# A minibinder against an SMP-30/Gluconolactonase/LRE-like protein

The target is an SMP-30/Gluconolactonase/LRE-like region domain-containing protein from Mycolicibacterium iranicum, possibly a single domain of it.

Target sequence: MIVESPGAHFDAAAIYDGKLYANNQHDDNVSVFDLAAETELDPIVDDAFSFPHGVDVSPNGILAVTNYGTSTVVLRDLP

Starting binder, 71 residues: SKKEDLRELLNRVARDLYDSDDFRVQILKIDKNQIVIRIAPVKDIPESQYKDGDHPYITIDELVDIILKAQ

Backbone model:
Amino acid sequence: MIVESPGAHFDAAAIYDGKLYANNQHDDNVSVFDLAAETELDPIVDDAFSFPHGVDVSPNGILAVTNYGTSTVVLRDLP
Amino acid sequence: SKKEDLRELLNRVARDLYDSDDFRVQILKIDKNQIVIRIAPVKDIPESQYKDGDHPYITIDELVDIILKAQ
Repeated sequence: MIVESPGAHFDAAAIYDGKLYANNQHDDNVSVFDLAAETELDPIVDDAFSFPHGVDVSPNGILAVTNYGTSTVVLRDLP
Repeated sequence: SKKEDLRELLNRVARDLYDSDDFRVQILKIDKNQIVIRIAPVKDIPESQYKDGDHPYITIDELVDIILKAQ
């Protein structure tokens, strides 16, 4: 079942356009859930992810993932 | 506005990484669908390094303008 993100500063999950994006520190990816279909979609994978700590999405659909392993941020357009 | 939304996102991201009020960013990689940046508090950046190298430090507002112009 779907778990709503508390909306905290990058240590939980973010919701955009009916999908929940959740940080997956152990696998270095972002899990994606379709809230309406109640199904997990393919995760977002990026070679730049390294011990990701937080995930956030702007109202205009830009995903931000903070990487504590490298002190970097990945900014990606969501479809 | 899109500009304000993106500025707010980047400031939230910066504060998630560091306990500081003032930041600069480096663009490390630009691909078709993503940008990879490094964020650093201004107090941690030697002044001589702001403009040197392949990855100059810019302000968050400058990064916002670059992102929006590319779209």

The site consists largely of β-strands. The binder's first helix lies across target Ile62, Ala64 and Val73 and reaches the polar His53, Asp56 and Thr66. Its second strand pairs with the target strand carrying Val73 and Leu75.

All structures here are modeled, so every effect on binding is a prediction, not a measurement. Each design mutates the baseline, the best binder so far, and its mutations are kept only if it comes out ahead.

## The helix and the paired strand

Design 1, p.Leu9His with p.Gln71Met, is predicted to bind about as well as the baseline. Binder His9 gains a hydrogen bond to target Asp56 but loses leucine's contact with Ala64. Binder Met71 trades a hydrogen bond to target Asp77 for packing against Arg76 and Asp77. These exchanges may cancel.

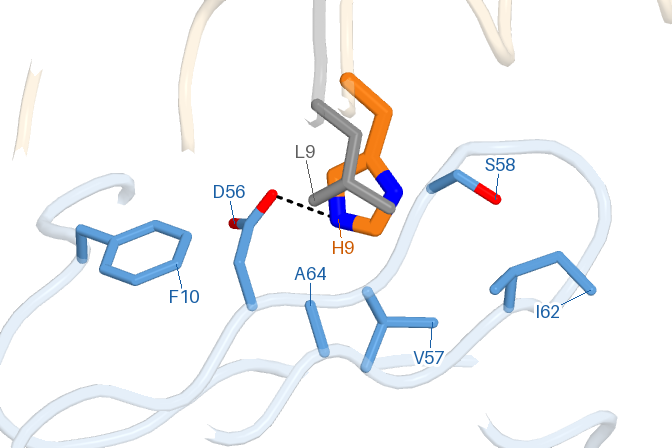
The p.Leu9His site, with the old side chain gray, the new one orange, and target residues including Asp56, Ile62 and Ala64 blue. Only one of the repeated predictions is pictured each time, with dashes for its possible hydrogen bonds; the text follows the consensus of the predictions, so the two can differ.

Design 2, p.Ile37Leu, leaves the prediction level. Either isomer forms a backbone hydrogen bond with target Val73 and rests against it. Leucine also reaches target Leu75, without evident benefit.

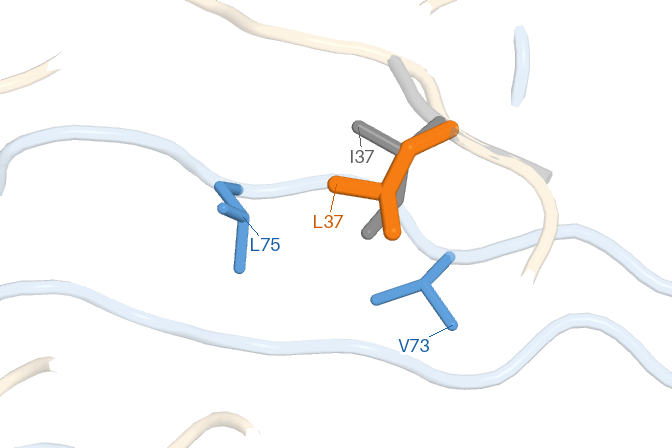
The p.Ile37Leu mutation beside target Val73 and Leu75.

## The rim and the helix face

With p.Tyr18Val, design 3 comes out ahead in the prediction. Binder Tyr18, in a loop, only grazes target Ser71, and valine makes no lasting contact. Elsewhere, binder Leu17 gains packing with target Thr72 and binder Ile35 with target Leu75, while other contacts lapse, including the backbone bond from binder Asn33 to target Asp77. The benefit may be indirect. Val18 is kept.

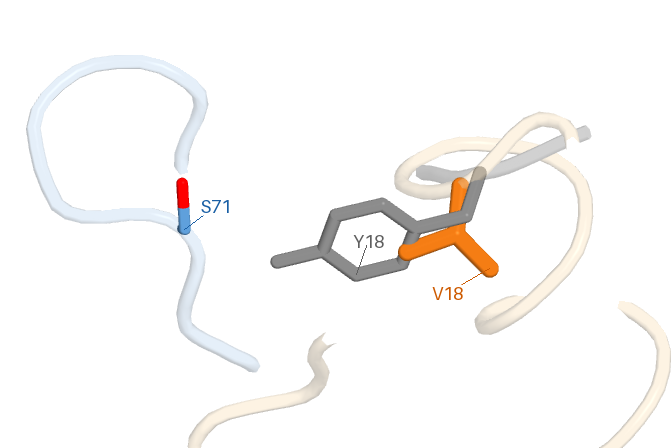
The p.Tyr18Val mutation near target Ser71.

Design 4 combines p.Val13Ala, p.Gln34Arg and p.Ile67Leu and is predicted to bind better. Where binder Gln34 only skims the surface, arginine forms salt bridges with target Asp46 and Asp47. Binder Ala13 keeps target Val73 and exchanges Thr66 for Phe10, while binder Leu67 has no stable contact. Charge pairing with the acidic loop is a plausible contributor, though no mutation is isolated. All three join the baseline.

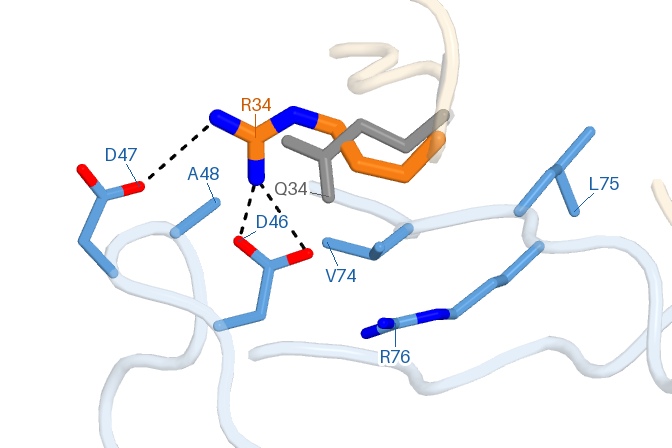
The p.Gln34Arg mutation with target Asp46, Asp47, Arg76 and their neighbors.

For design 5, p.Asn33Gly with p.Ile37Leu, the predicted effect is neutral. Binder Gly33 restores the backbone bond to target Asp77, perhaps because glycine bends readily. Binder Leu37, however, loses isoleucine's contact with target Leu75.

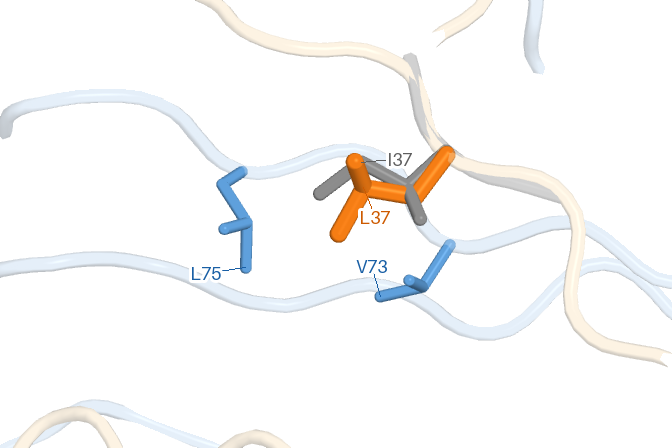
Target Val73 and Leu75 around p.Ile37Leu.

Design 6, p.Ala13Phe with p.Arg34Gln, is predicted to bind worse. Binder Phe13 spreads over target Ala64, Thr66, Val73 and Leu75, while binder Gln34 replaces the salt bridges with a hydrogen bond to target Asp46. Lost charge pairing, added bulk beneath the helix, or both could be responsible.

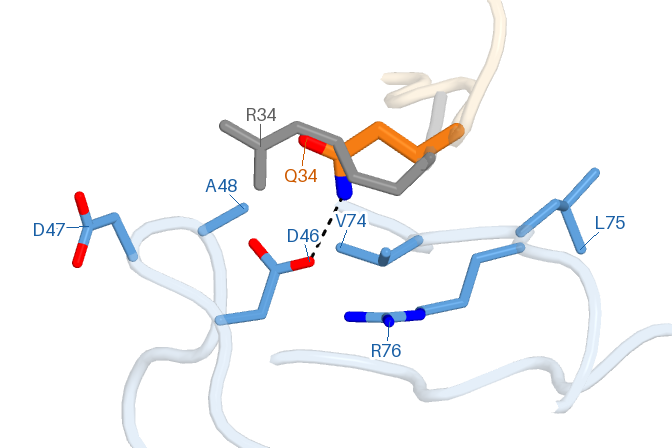
The p.Arg34Gln mutation facing target residues including Asp46, Asp47 and Arg76.

## Around target Leu75

Design 7 carries p.Asn33Gly, p.Ile35Phe and p.Ile37Leu and ties with the baseline in the prediction. Binder Gly33 bonds to the backbone of target Asp77, Phe35 adds packing against target Leu75, and Leu37 keeps isoleucine's contacts. The added contacts do not explain the tie.

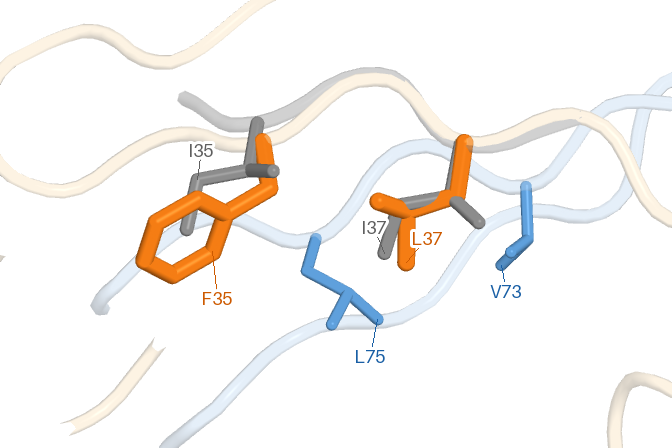
The p.Ile37Leu and p.Ile35Phe mutations alongside target Val73 and Leu75.

Predicted binding holds steady in design 8, which makes p.Asp16Glu, p.Ser20Thr and p.Ile35Phe.

Design 9, with p.Leu6Val, p.Leu10His and p.Ile35Thr, falls far behind in the prediction. Binder Leu6 and Leu10 lightly touch the nonpolar patch around target Leu75, and their replacements make no lasting contact. Binder Thr35 keeps its backbone bond, but the binder shifts and its Ile39 loses a hydrogen bond to target Ser71. Smaller or more polar side chains may undermine the packing that positions helix and strand together.

Wait.

I need to restate designs 8 and 9 in full order, each with its own detail.

Design 8, with p.Asp16Glu, p.Ser20Thr and p.Ile35Phe, leaves predicted binding steady. The longer binder Glu16 preserves aspartate's hydrogen bonds to target His53 and Thr66, suggesting that either carboxylate fits. Binder position 20 stays off the interface, and Phe35 again leans on target Leu75.

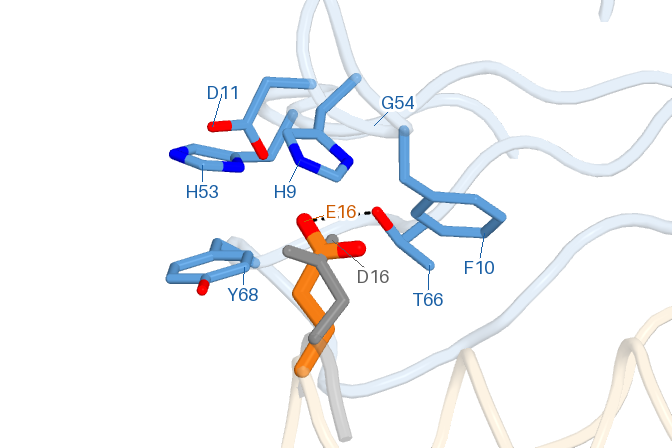
The p.Asp16Glu mutation among target residues including Phe10, His53, Thr66 and Tyr68.

Design 9 (p.Leu6Val, p.Leu10His and p.Ile35Thr), as described, is predicted to bind far worse, although binder Thr35 retains the backbone bond to target Leu75. Because the mutations arrive together, none can be blamed alone.

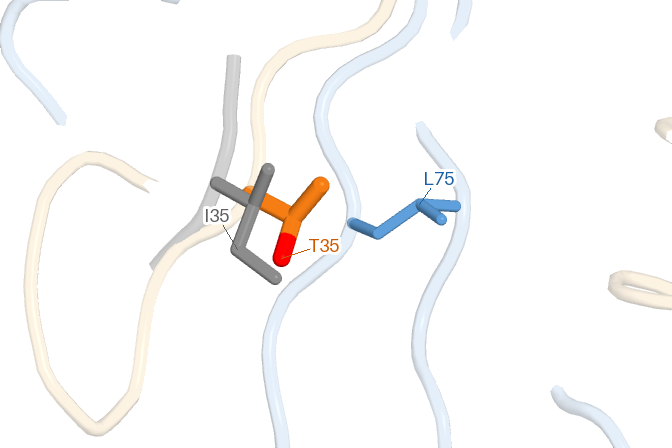
The p.Ile35Thr mutation next to target Leu75.

Design 10 tries p.Ile37Leu alone on the present baseline, with no appreciable predicted effect. The backbone bond to target Val73 survives, although packing against target Val73 and Leu75 lapses.

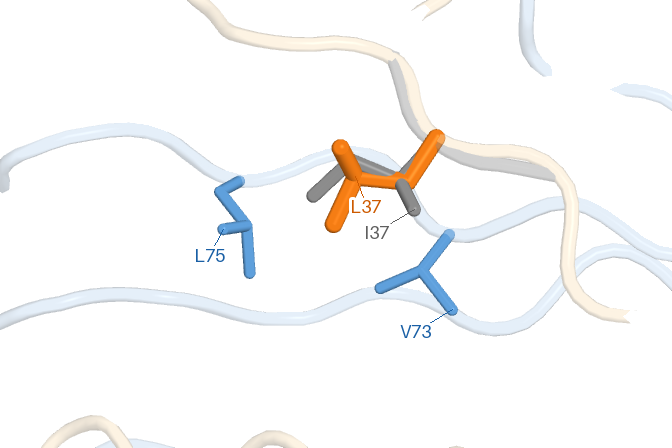
The p.Ile37Leu mutation opposite target Val73 and Leu75.

In design 11, p.Asp5Glu, p.Leu10Tyr and p.Val36Lys are predicted to diminish binding sharply. Binder Glu5 loosens the contact with target Pro59, Tyr10 settles against target Leu75 as binder Ile37 leaves it, and Lys36 adds target Val74. Tyrosine might crowd the helix against the strand, but the contacts do not clearly explain so large a loss.

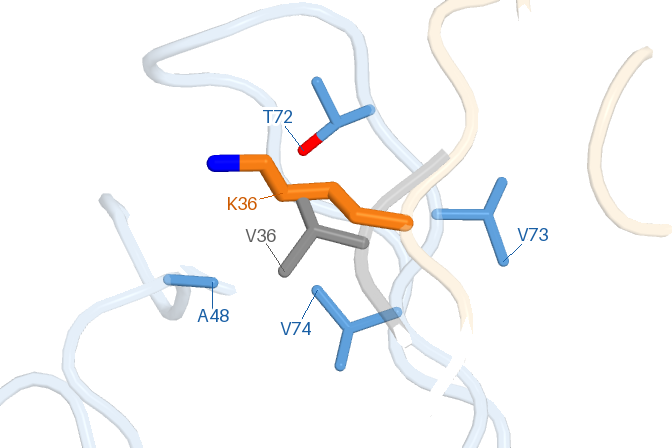
The p.Val36Lys mutation with target Ala48, Thr72, Val73 and Val74.

## The middle of the helix and the strand ends

Design 12, p.Asn11Arg, makes little difference to the prediction. Neither side chain engages the target consistently, which probably explains the tolerance.

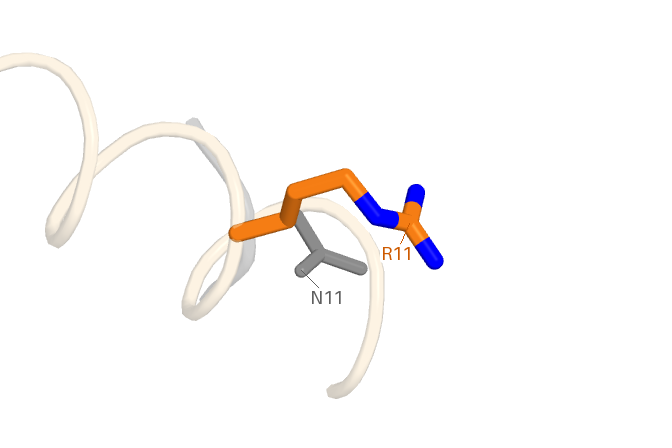
The p.Asn11Arg mutation, with no target residue close enough to draw.

For design 13, with p.Ala13Ile, p.Val36Gln and p.Ile39Thr, the predicted effect is strongly negative. Binder Ile13 reaches target Gly54, Val55, Ala64 and Thr66, but the helix loses contacts with target Phe10. Binder Gln36 only brushes target Ala48 and Thr72, and Thr39 gives up the backbone bonds to target Ser71. A crowded helix and a loosened strand may both contribute.

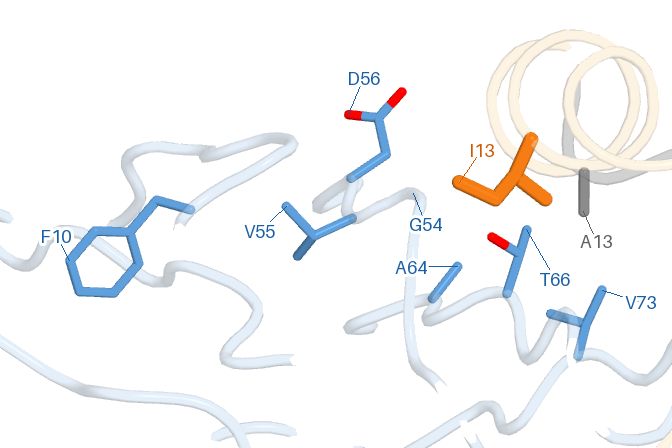
The p.Ala13Ile mutation amid target residues including Phe10, Ala64, Thr66 and Val73.

Design 14 pairs p.Asn33Gly with p.Ile35Phe, a combination predicted to boost binding. Binder Gly33 adds the backbone bond to target Asp77, and Phe35 adds packing against target Leu75. Binder Lys2 also gains a salt bridge to target Asp77, and binder Asp5 a hydrogen bond to target Ser58. Design 7 differs only by its Leu37, so that mutation, neutral alone, may offset the gain. Gly33 and Phe35 enter the baseline.

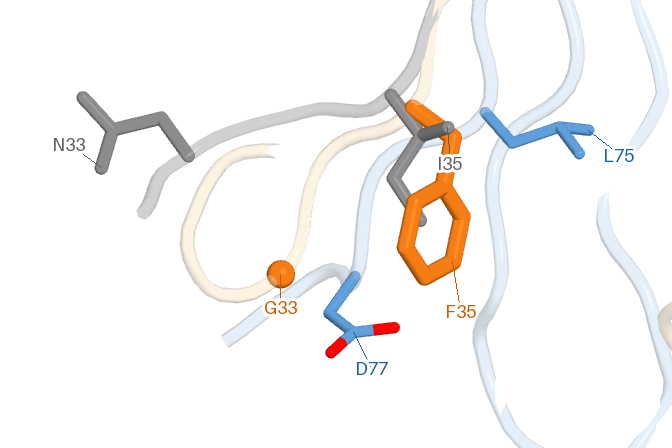
The p.Ile35Phe and p.Asn33Gly mutations beside target Leu75 and Asp77.

Design 15, p.Arg12Lys with p.Ala13Leu, is predicted to bind far worse. Binder Lys12 retains the salt bridge to target Asp56, and Leu13 adds contacts with target Phe10, Ala64 and Thr66. Yet binder Lys2 and Asp5 lose their new polar interactions, suggesting that the larger side chain disturbs the seating of the helix.

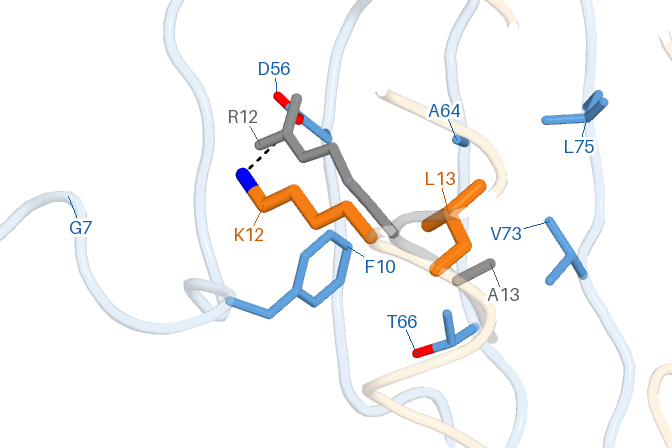
The p.Ala13Leu and p.Arg12Lys mutations with target residues including Phe10, Asp56 and Val73.

With p.Arg12Leu and p.Ala13Asn, design 16 comes out behind in the prediction. Binder Leu12 loses arginine's salt bridge to target Asp56 and its contact with Phe10. Binder Asn13 touches target Thr66 instead of Val73. Either the missing charge or a larger, polar group beneath the helix could account for the decline.

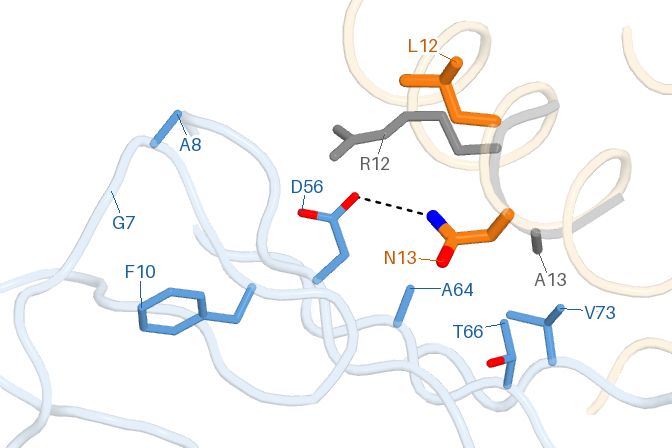
The p.Ala13Asn and p.Arg12Leu mutations near target residues including Asp56, Thr66 and Val73.

## What the target asks of a binder

Design 14 is the best overall and is predicted to bind far better than the starting binder. It carries p.Val13Ala, p.Tyr18Val, p.Asn33Gly, p.Gln34Arg, p.Ile35Phe and p.Ile67Leu.

Final sequence: SKKEDLRELLNRAARDLVDSDDFRVQILKIDKGRFVIRIAPVKDIPESQYKDGDHPYITIDELVDILLKAQ

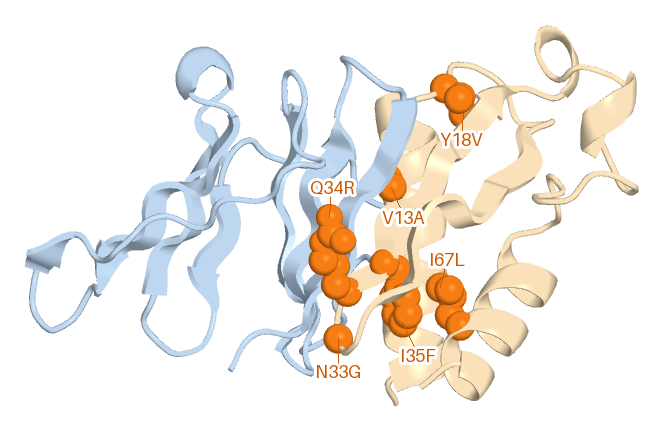
The whole final complex, target pale blue and binder pale orange, with side chains that differ from the start as orange spheres.

On the binder's helix, the predictions favor leucines at 6, 9 and 10 over the target's Ile62 and Leu75 patch, a positive charge at 12 for target Asp56, and a carboxylate at 16 for target His53 and Thr66. Alanine appears to suit position 13: every design that replaces it falls behind, although always with other mutations present. In the following loop, valine is favored over tyrosine at 18.

Along the binder's strand, they favor backbone pairing from positions 33, 35, 37 and 39 to target Asp77, Leu75, Val73 and Ser71. The preferred arrangement has Gly33 together with Phe35, isoleucines at 37 and 39, and Arg34 facing target Asp46 and Asp47.

The combined mutations argue against bulk at binder position 13, removal of the charges at 12 and 34, and polar replacements at 10, 35, 36 and 39. Extra contacts alone do not ensure better predicted binding.